# A helical minibinder on an ABM domain

The starting design was a 78-residue helical minibinder, set against an ABM domain-containing protein from Betaproteobacteria. It met the target with two helices and the loop between them. All structures and effects on binding described here were computed, not measured.

Target sequence: MLIRIWKVALAAGQGAALEHFAHTISLPMFRRHTGCLGVFFNRDEQTCVTVTLWRSEADIAAMEATDDYQSVVAQIEQSGILGDDHHTELYTVYGGFVSPALSPQLTQE

Starting design: DEEEEEEDRRTERQLRILIRALRRGRFYGSPRSLRYQYRELKRRSRRNPRLRRLIRTLRRLKRRWLRRQGERDDDDDD

The predicted pose of the binder on its target:
Amino acid sequence: MLIRIWKVALAAGQGAALEHFAHTISLPMFRRHTGCLGVFFNRDEQTCVTVTLWRSEADIAAMEATDDYQSVVAQIEQSGILGDDHHTELYTVYGGFVSPALSPQLTQE
Amino acid sequence: DEEEEEEDRRTERQLRILIRALRRGRFYGSPRSLRYQYRELKRRSRRNPRLRRLIRTLRRLKRRWLRRQGERDDDDDD
């Protein structure tokens, strides 16, 4: 099980556009990939951070080598939402806990 | 057989997607993931000369991309 952390600069004033893109385009894309176990969209005024949880490294590779994923990347890159600084890291998970209450909290915002 | 041909078509599609993303500067994965994908696709391509040619292209693009990330670009795994 792995955590994938995607960090990229947020263009000035684009927070609402980022949030809209995440909810309407990115989230459905991640949900189509059965190896994706969870998604957390985060930002401040200068930085976008998307944290995803994956069953295996092979499942991450399978997503990255699809037109599904690559078309979403192309859309957000061309939208003017993002700056130039891109960084992606993978971390192996050695343990943890997820509350059954998590899913309702993510949908109640 | 038809099962092997179908697997080769899937491998070719994945290779072309990655090659296109790298050529256009739109691969936003990690260095670890790109190295993993190269090794797996290379293993799946070992018996098909056309796929082997695509692997050589992917290797060249992978090495260039890794250098741009500040990563070691020397790859002796094949």
């Amino acid at each position: 099980m792995l955590i994938r952390i995607w960090k990229v600069a947020l263009a000035a004033g684009q927070g609402a556009a980022l949030e809209h893109f995440a909810h309407t385009i990115s989230l459905p894309m991640f949900r189509r990939h059965t190896g994706c176990l969870g998604v957390f969209f985060n930002r401040d005024e200068q930085t976008c951070v998307t944290v995803t949880l994956w069953r295996s490294e092979a499942d991450i590779a399978a997503m990255e080598a699809t037109d599904d994923y690559q078309s979403v990347v192309a859309q957000i890159e061309q939208s003017g939402i993002l700056g130039d600084d891109h960084h992606t890291e993978l971390y192996t998970v050695y343990g943890g806990f997820v509350s059954p209450a998590l899913s309702p909290q993510l949908t109640q915002e | 057989d038809e099962e092997e041909e179908e697997e080769d078509r899937r491998t070719e599609r994945q290779l072309r997607i990655l090659i296109r993303a790298l050529r256009r500067g739109r691969f936003y994965g990690s260095p670890r993931s790109l190295r993993y994908q190269y090794r797996e696709l290379k293993r799946r391509s070992r018996r098909n000369p056309r796929l082997r040619r695509l692997i050589r292209t992917l290797r060249r693009l992978k090495r260039r991309w890794l250098r741009r990330q500040g990563e070691r670009d020397d790859d002796d795994d094949d």

On the binder's helix 1, Q14, I17 and L18 gathered around the target's A65, while R20 formed a salt bridge with the target's D67. In the binder's loop, R26 paired with the target's E77, and Y28 lay between a target helix and the neighboring strands, hydrogen bonding to R4 and T88 through backbone contacts. Helix 2 of the binder presented R32, S33, Y36 and Q37 to the target's helical stretch from E57 to E64.

## Helix 2 and the adjoining loop

The first trial, S33T, was predicted to be beneficial. The binder's serine had hydrogen bonded to the target's E64. Threonine kept that bond and also rested against the target's I60 and A61, so its extra methyl group probably supplied nonpolar contact without sacrificing the hydroxyl. Other contacts shifted too: the binder's Y28 reached the target's W6, while binder residues R26 and Q37 lost their polar links to E77 and E64. S33T was carried into the parent sequence, the best design so far, against which each new trial was compared.

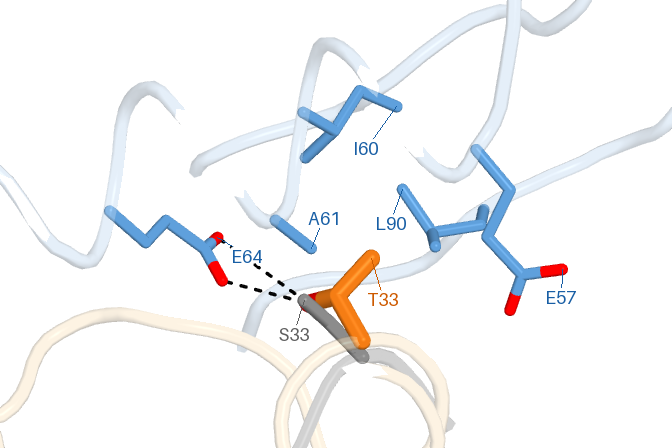
S33T near the target's I60, A61 and E64, with the old side chain in gray, the new one in orange and target residues in blue. Here and below, any dashes link polar atoms that lie close in one sampled model; a bond that most other predictions lack is treated as absent in the text.

With Y36V, computed binding went down sharply. The tyrosine on helix 2 had covered the target's E57, A58 and A61, and the valine variant could not be placed reliably on the target. Alanines on a helix leave a shallow surface that suits a broad ring. Valine presumably covers too little of it, and its branching is also less comfortable in a helix.

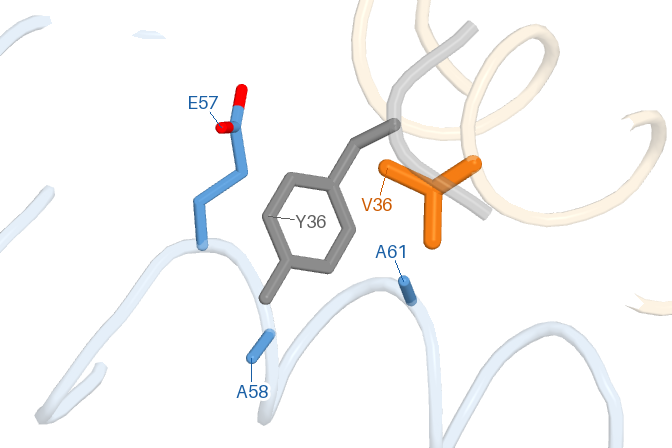
Y36V with the target's E57, A58 and A61.

Y36K was computed to be strongly unfavorable as well, again leaving the binder's position uncertain. Lysine has the length that valine lacks, and a charge that might have complemented the target's E57. Taken together, the two substitutions suggested that the flat aromatic face was what mattered, so the parent sequence kept Y36.

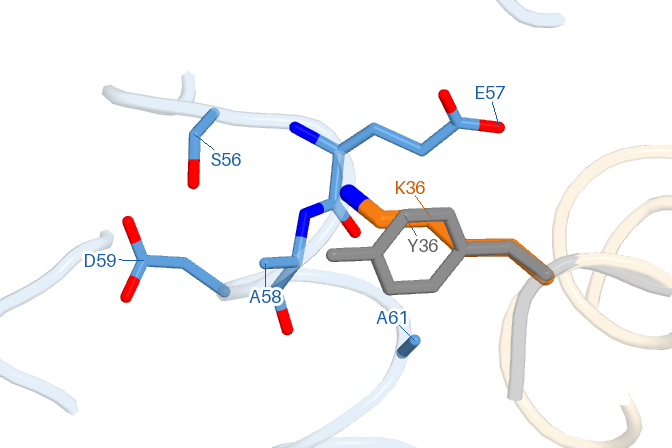
Y36K laid onto the earlier design's pose, beside the target's E57, A58, D59 and A61.

The loop mutation Y28W was predicted to bind better. Tyrosine had contacted the target's W6, V73, E77 and H86. Tryptophan retained these, extended to I76 and L82, and added a side-chain hydrogen bond to H86. The backbone bonds to the target's R4 and T88 survived, although those to Y69 and H86 did not, and the binder's R26 regained its salt bridge with E77. The larger ring seems to have filled this mostly hydrophobic pocket more completely. W28 joined T33 in the parent sequence.

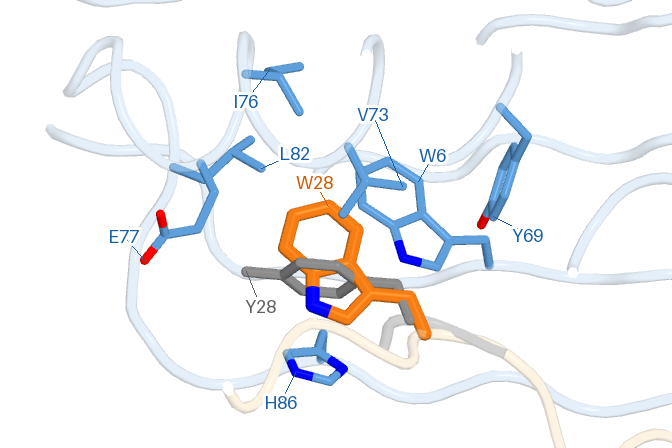
Y28W among the target's W6, V73, I76, E77, L82 and H86.

## Helix 1 around the target's A65

L18F was predicted to be strongly deleterious. Leucine had touched only the target's A65, whereas phenylalanine also reached E64. That added contact came with losses on the binder's helix 2: T33 gave up its contact with the target's I60 and its hydrogen bond to E64, and Q37 no longer bonded to the backbone of A61. The rigid ring may have crowded the space where both binder helices meet the target.

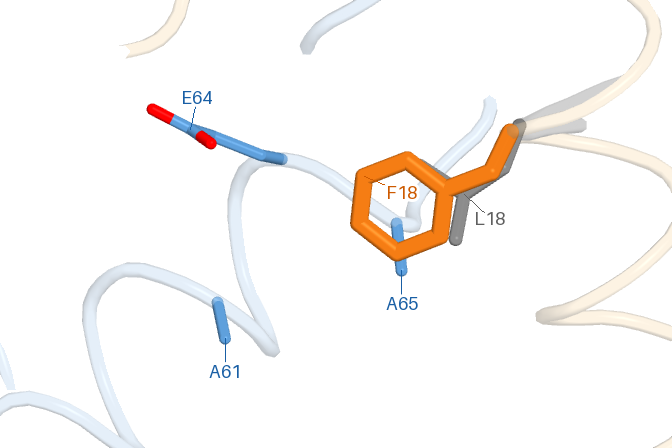
L18F beside the target's A61, E64 and A65.

L18M, at the same position, was predicted to be neutral. Methionine lay against the target's A65 as leucine had, and the only loss was the contact between the binder's T33 and the target's A61. A flexible chain close to leucine in size could apparently fit where a ring could not. With nothing gained, leucine stayed.

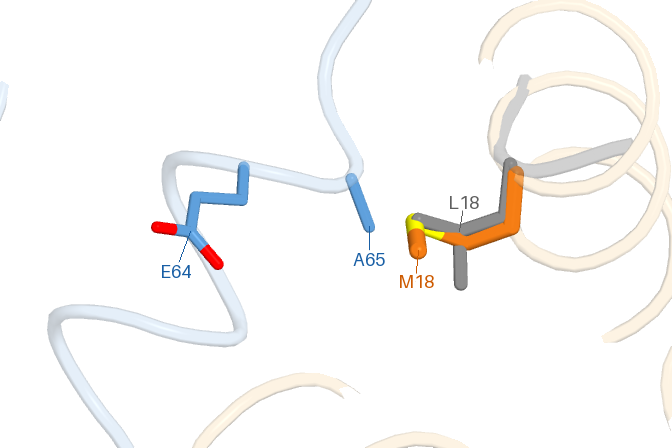
L18M next to the target's E64 and A65.

I17F lowered computed binding steeply. The binder's isoleucine had nestled against the target's A65, T66, D67 and Q70, where a short loop joins two helices. With phenylalanine, no dependable binding arrangement emerged. The likeliest reading is that helix 1 passes too close to this turn to accommodate an aromatic ring.

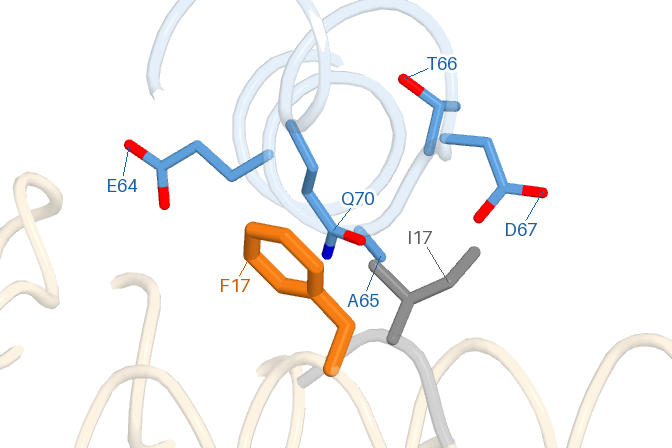
I17F by the target's A65, T66, D67 and Q70.

## The loop and the margins of the interface

S30A left computed binding essentially unchanged. Both serine and alanine at this loop position touched the target's strand residues T88 and L90, so the hydroxyl appeared dispensable. The binder's T33 traded its hydrogen bond with the target's E64 for a simple contact, which suggests that losing this bond was not enough to explain the L18F result. The mutation was not retained.

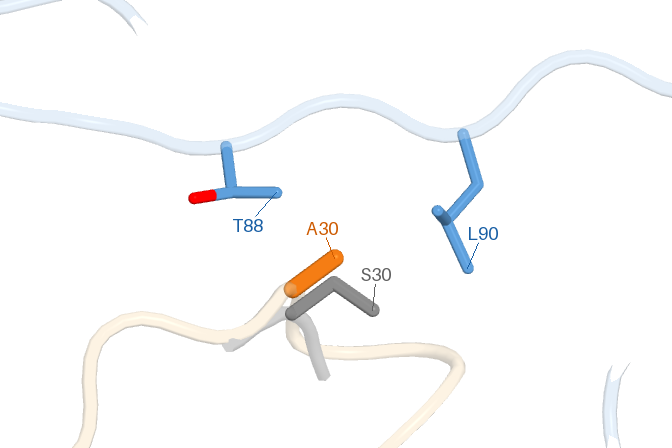
S30A against the target's T88 and L90.

The combination E7L/I17N/W28F/Y36V was predicted to bind worse. Binder position 7 had no lasting contact with the target as either residue. N17 touched only the target's Q70, F28 lost tryptophan's reach to I76 and L82 and its hydrogen bond to H86, and V36 held E57 and A61 but not A58. The binder's R13 took over from R20 in pairing with the target's D67. Reduced coverage at several sites is a plausible cause, but no single mutation can be blamed. The contacts do not explain why this variant fared less badly than Y36V alone had on an earlier parent sequence.

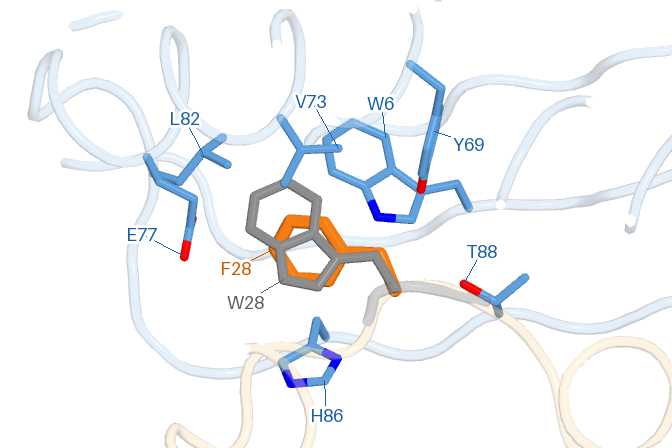
W28F, from E7L/I17N/W28F/Y36V, with the target's W6, V73, E77, L82 and H86.

Q37A was computed to be neutral. The glutamine on helix 2 had leaned on the target's A61 and hydrogen bonded to its backbone, while alanine only grazed that residue. An exposed hydrogen bond often contributes little, because water can satisfy the same groups, and that may have been the case here. The parent sequence was left as it was.

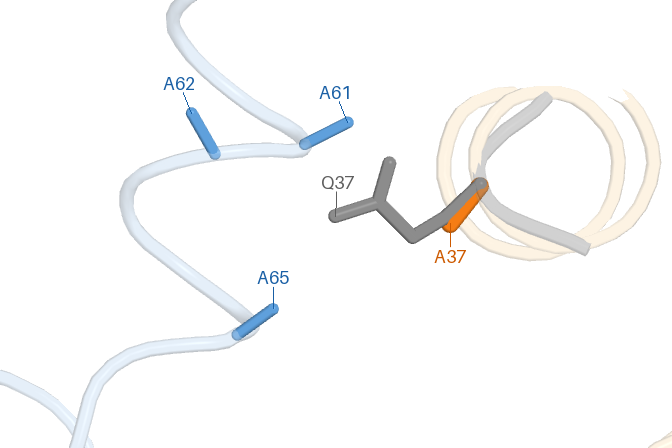
Q37A near the target's A61, A62 and A65.

R20Y likewise made no real difference to predicted binding. It removed the salt bridge between helix 1 and the target's D67, and the tyrosine found no persistent partner. That ion pair therefore seemed to be a minor contributor, although arginine remained in the parent sequence.

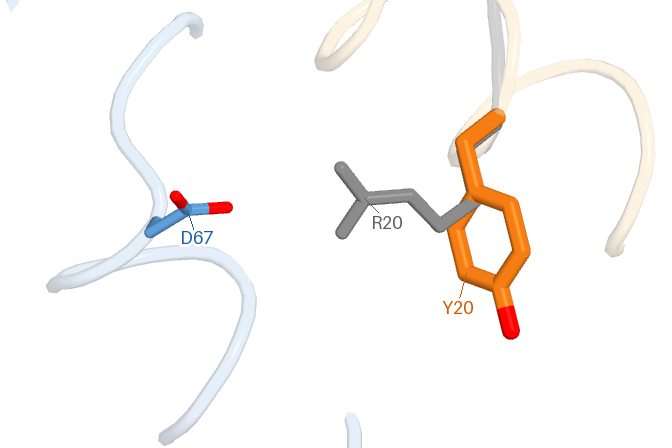
R20Y and the target's D67.

For I17N/W28F/Q37A/T57R, computed binding fell a long way. Binder position 57, on helix 3, made no regular target contact before or after, and A37 again only brushed the target's A61. N17 touched just D67. F28 picked up the target's Y69 but lost I76, L82, the hydrogen bond to H86 and the backbone bond to T88, while the binder's R26 slipped off V73 and A74. A loosened loop would fit the outcome, and both combinations containing W28F had now lost ground, but that mutation was never tested alone.

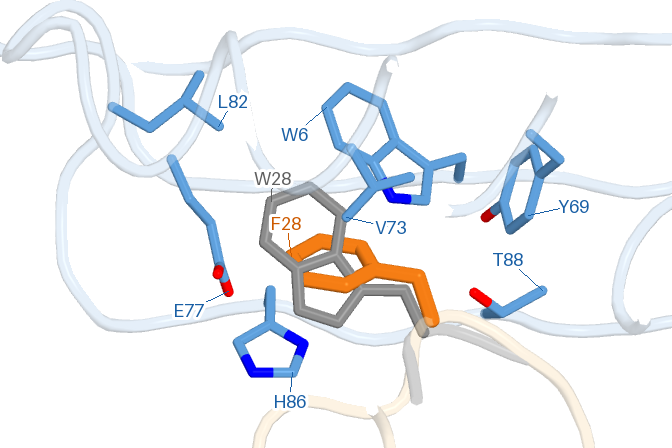
W28F, from I17N/W28F/Q37A/T57R, with the target's W6, Y69, V73, L82 and T88.

R20S was predicted to be neutral and was not adopted. Like tyrosine, serine gave up the salt bridge to the target's D67 without forming anything in its place. Since a large and a small replacement were both tolerated, binder position 20 appeared to be loosely constrained.

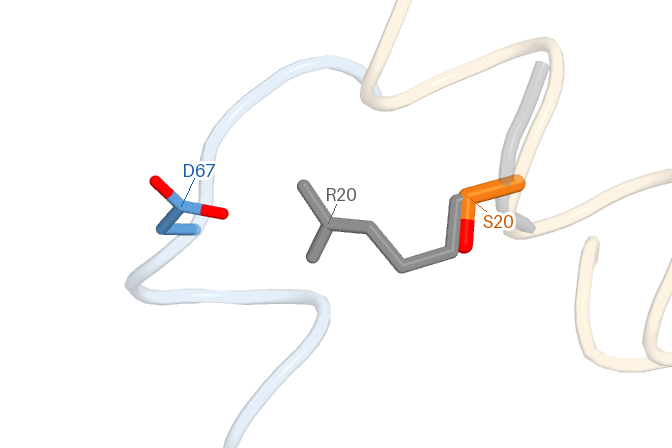
R20S and the target's D67.

## The two helices along the target's A61 to D67

Q14M/I17N/S30T/Q37A was computed to be favorable. M14 kept glutamine's contact with the target's A65 but offered a less polar surface. N17 exchanged isoleucine's broad contact for hydrogen bonds to the backbone of the target's A65 and to D67. In the loop, T30 added the target's E89 to T88 and L90, while A37 made only glancing contact with A61.

Q37A had been neutral alone, so the gain probably came from the other three mutations, in unknown proportions. I17N had also appeared in two unfavorable combinations, where it formed neither hydrogen bond, so its value may depend on how the rest of the binder sits. All four mutations entered the parent sequence.

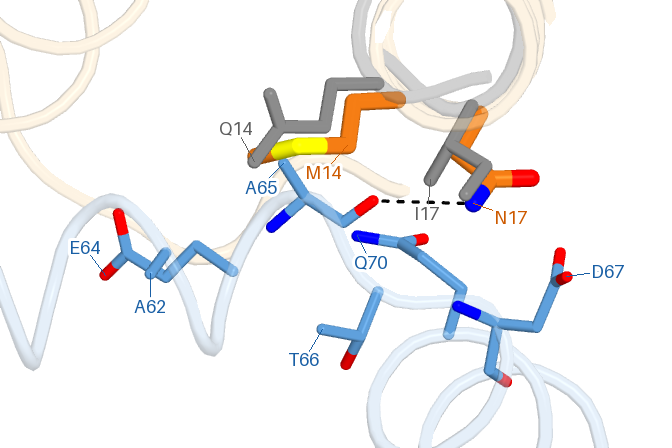
I17N and Q14M beside the target's E64, A65, T66, D67 and Q70.

R13N/L18M/R20Y/F27R was predicted to bind much worse, and the variant had no well-defined position on the target. In the parent sequence, the binder's R13 had skimmed the target's D67, L18 had touched A65, R20 had paired with D67, and F27 had rested against E64. L18M and R20Y had each been neutral on the previous parent sequence, which casts suspicion on F27R or R13N. Replacing the loop's phenylalanine could have removed useful nonpolar support, or losing both arginines near D67 could have cost more than losing one. The trial did not distinguish these possibilities.

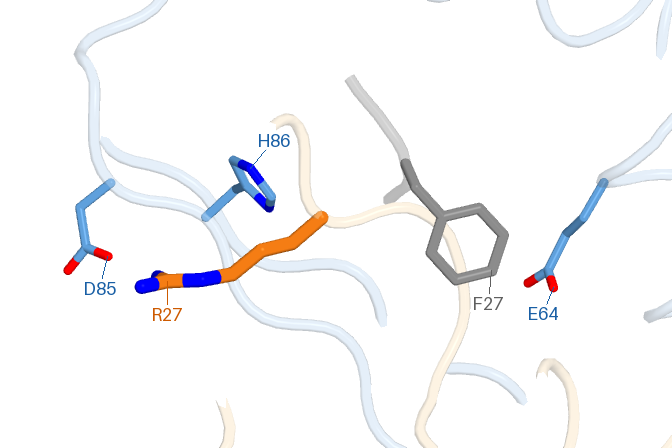
F27R laid onto the earlier design's pose, near the target's E64, D85 and H86.

With N17S, computed binding held about level. Serine preserved the hydrogen bonds to the target's D67 and the backbone of A65, and added bonds to the backbone of T66 and D67. These extra bonds brought no clear benefit, but the result suggested that either small polar residue could serve at this turn. Asparagine was kept.

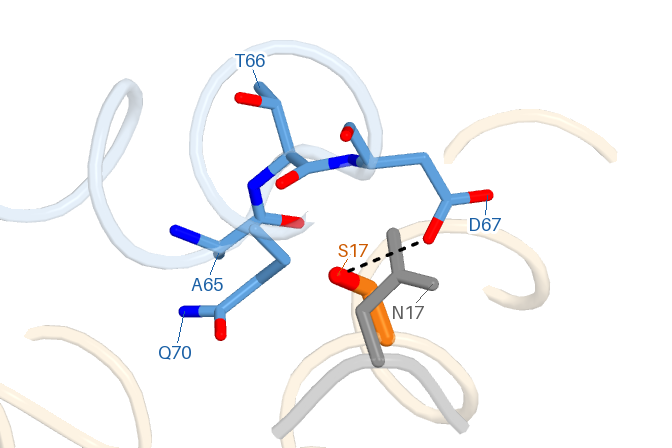
N17S with the target's A65, T66, D67 and Q70.

A37Y was computed to be highly unfavorable. Where alanine had hardly reached the target's A61, tyrosine spread across A61, A62 and A65, so the contacts alone do not account for the loss. Since glutamine and alanine were both tolerated, the ring may have been too bulky for a site beside helix 1's own contacts with the target's A65.

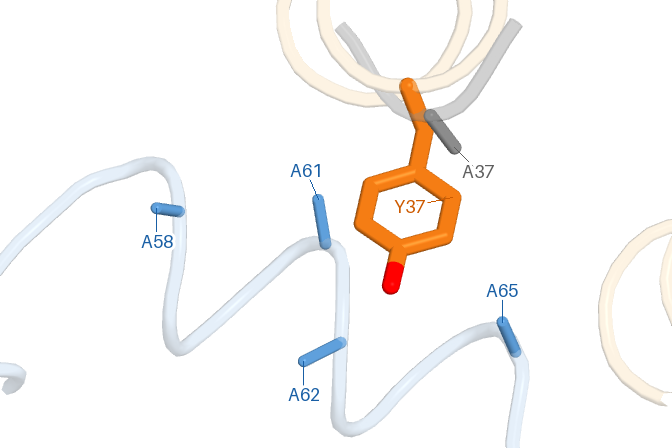
A37Y over the target's A58, A61, A62 and A65.

## The resulting complex

The best design overall carried Q14M/I17N/Y28W/S30T/S33T/Q37A. It was predicted to bind far better than the starting design, and its interface was modelled with confidence.

Final design: DEEEEEEDRRTERMLRNLIRALRRGRFWGTPRTLRYAYRELKRRSRRNPRLRRLIRTLRRLKRRWLRRQGERDDDDDD

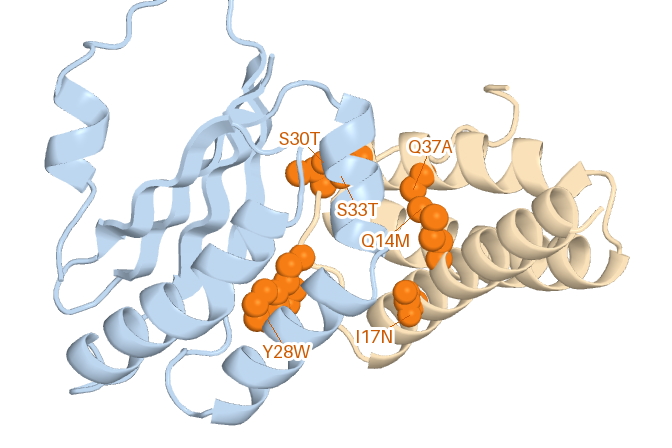
The whole final complex, with the target in pale blue, the binder in pale orange and the side chains that differ from the start as orange spheres.

## What this target wants from a binder

The predictions favor two aromatic anchors on the binder. Tryptophan at position 28 fills the pocket lined by the target's W6, V73, I76, L82 and H86, with backbone bonds to R4 and T88. Tyrosine at position 36 covers the target's E57, A58 and A61, where valine and lysine were poor substitutes. Between the anchors, threonine is preferred to serine at binder position 33, facing I60, A61 and E64.

Around the target's A65, the predictions favor modest side chains on the binder: leucine or methionine at 18, asparagine or serine at 17 in the final context, and alanine or glutamine at 37. The aromatic rings tried at these three positions were all strongly disfavored and are best avoided, even where they add contact.

The binder's M14 and T30 are reasonable choices, although their benefit was seen only in combination. F27 is prudent to keep, as are R26 and R32, which pair with the target's E77 and E57 but were never mutated. Binder position 20 appears free to vary when changed alone, despite its salt bridge to the target's D67.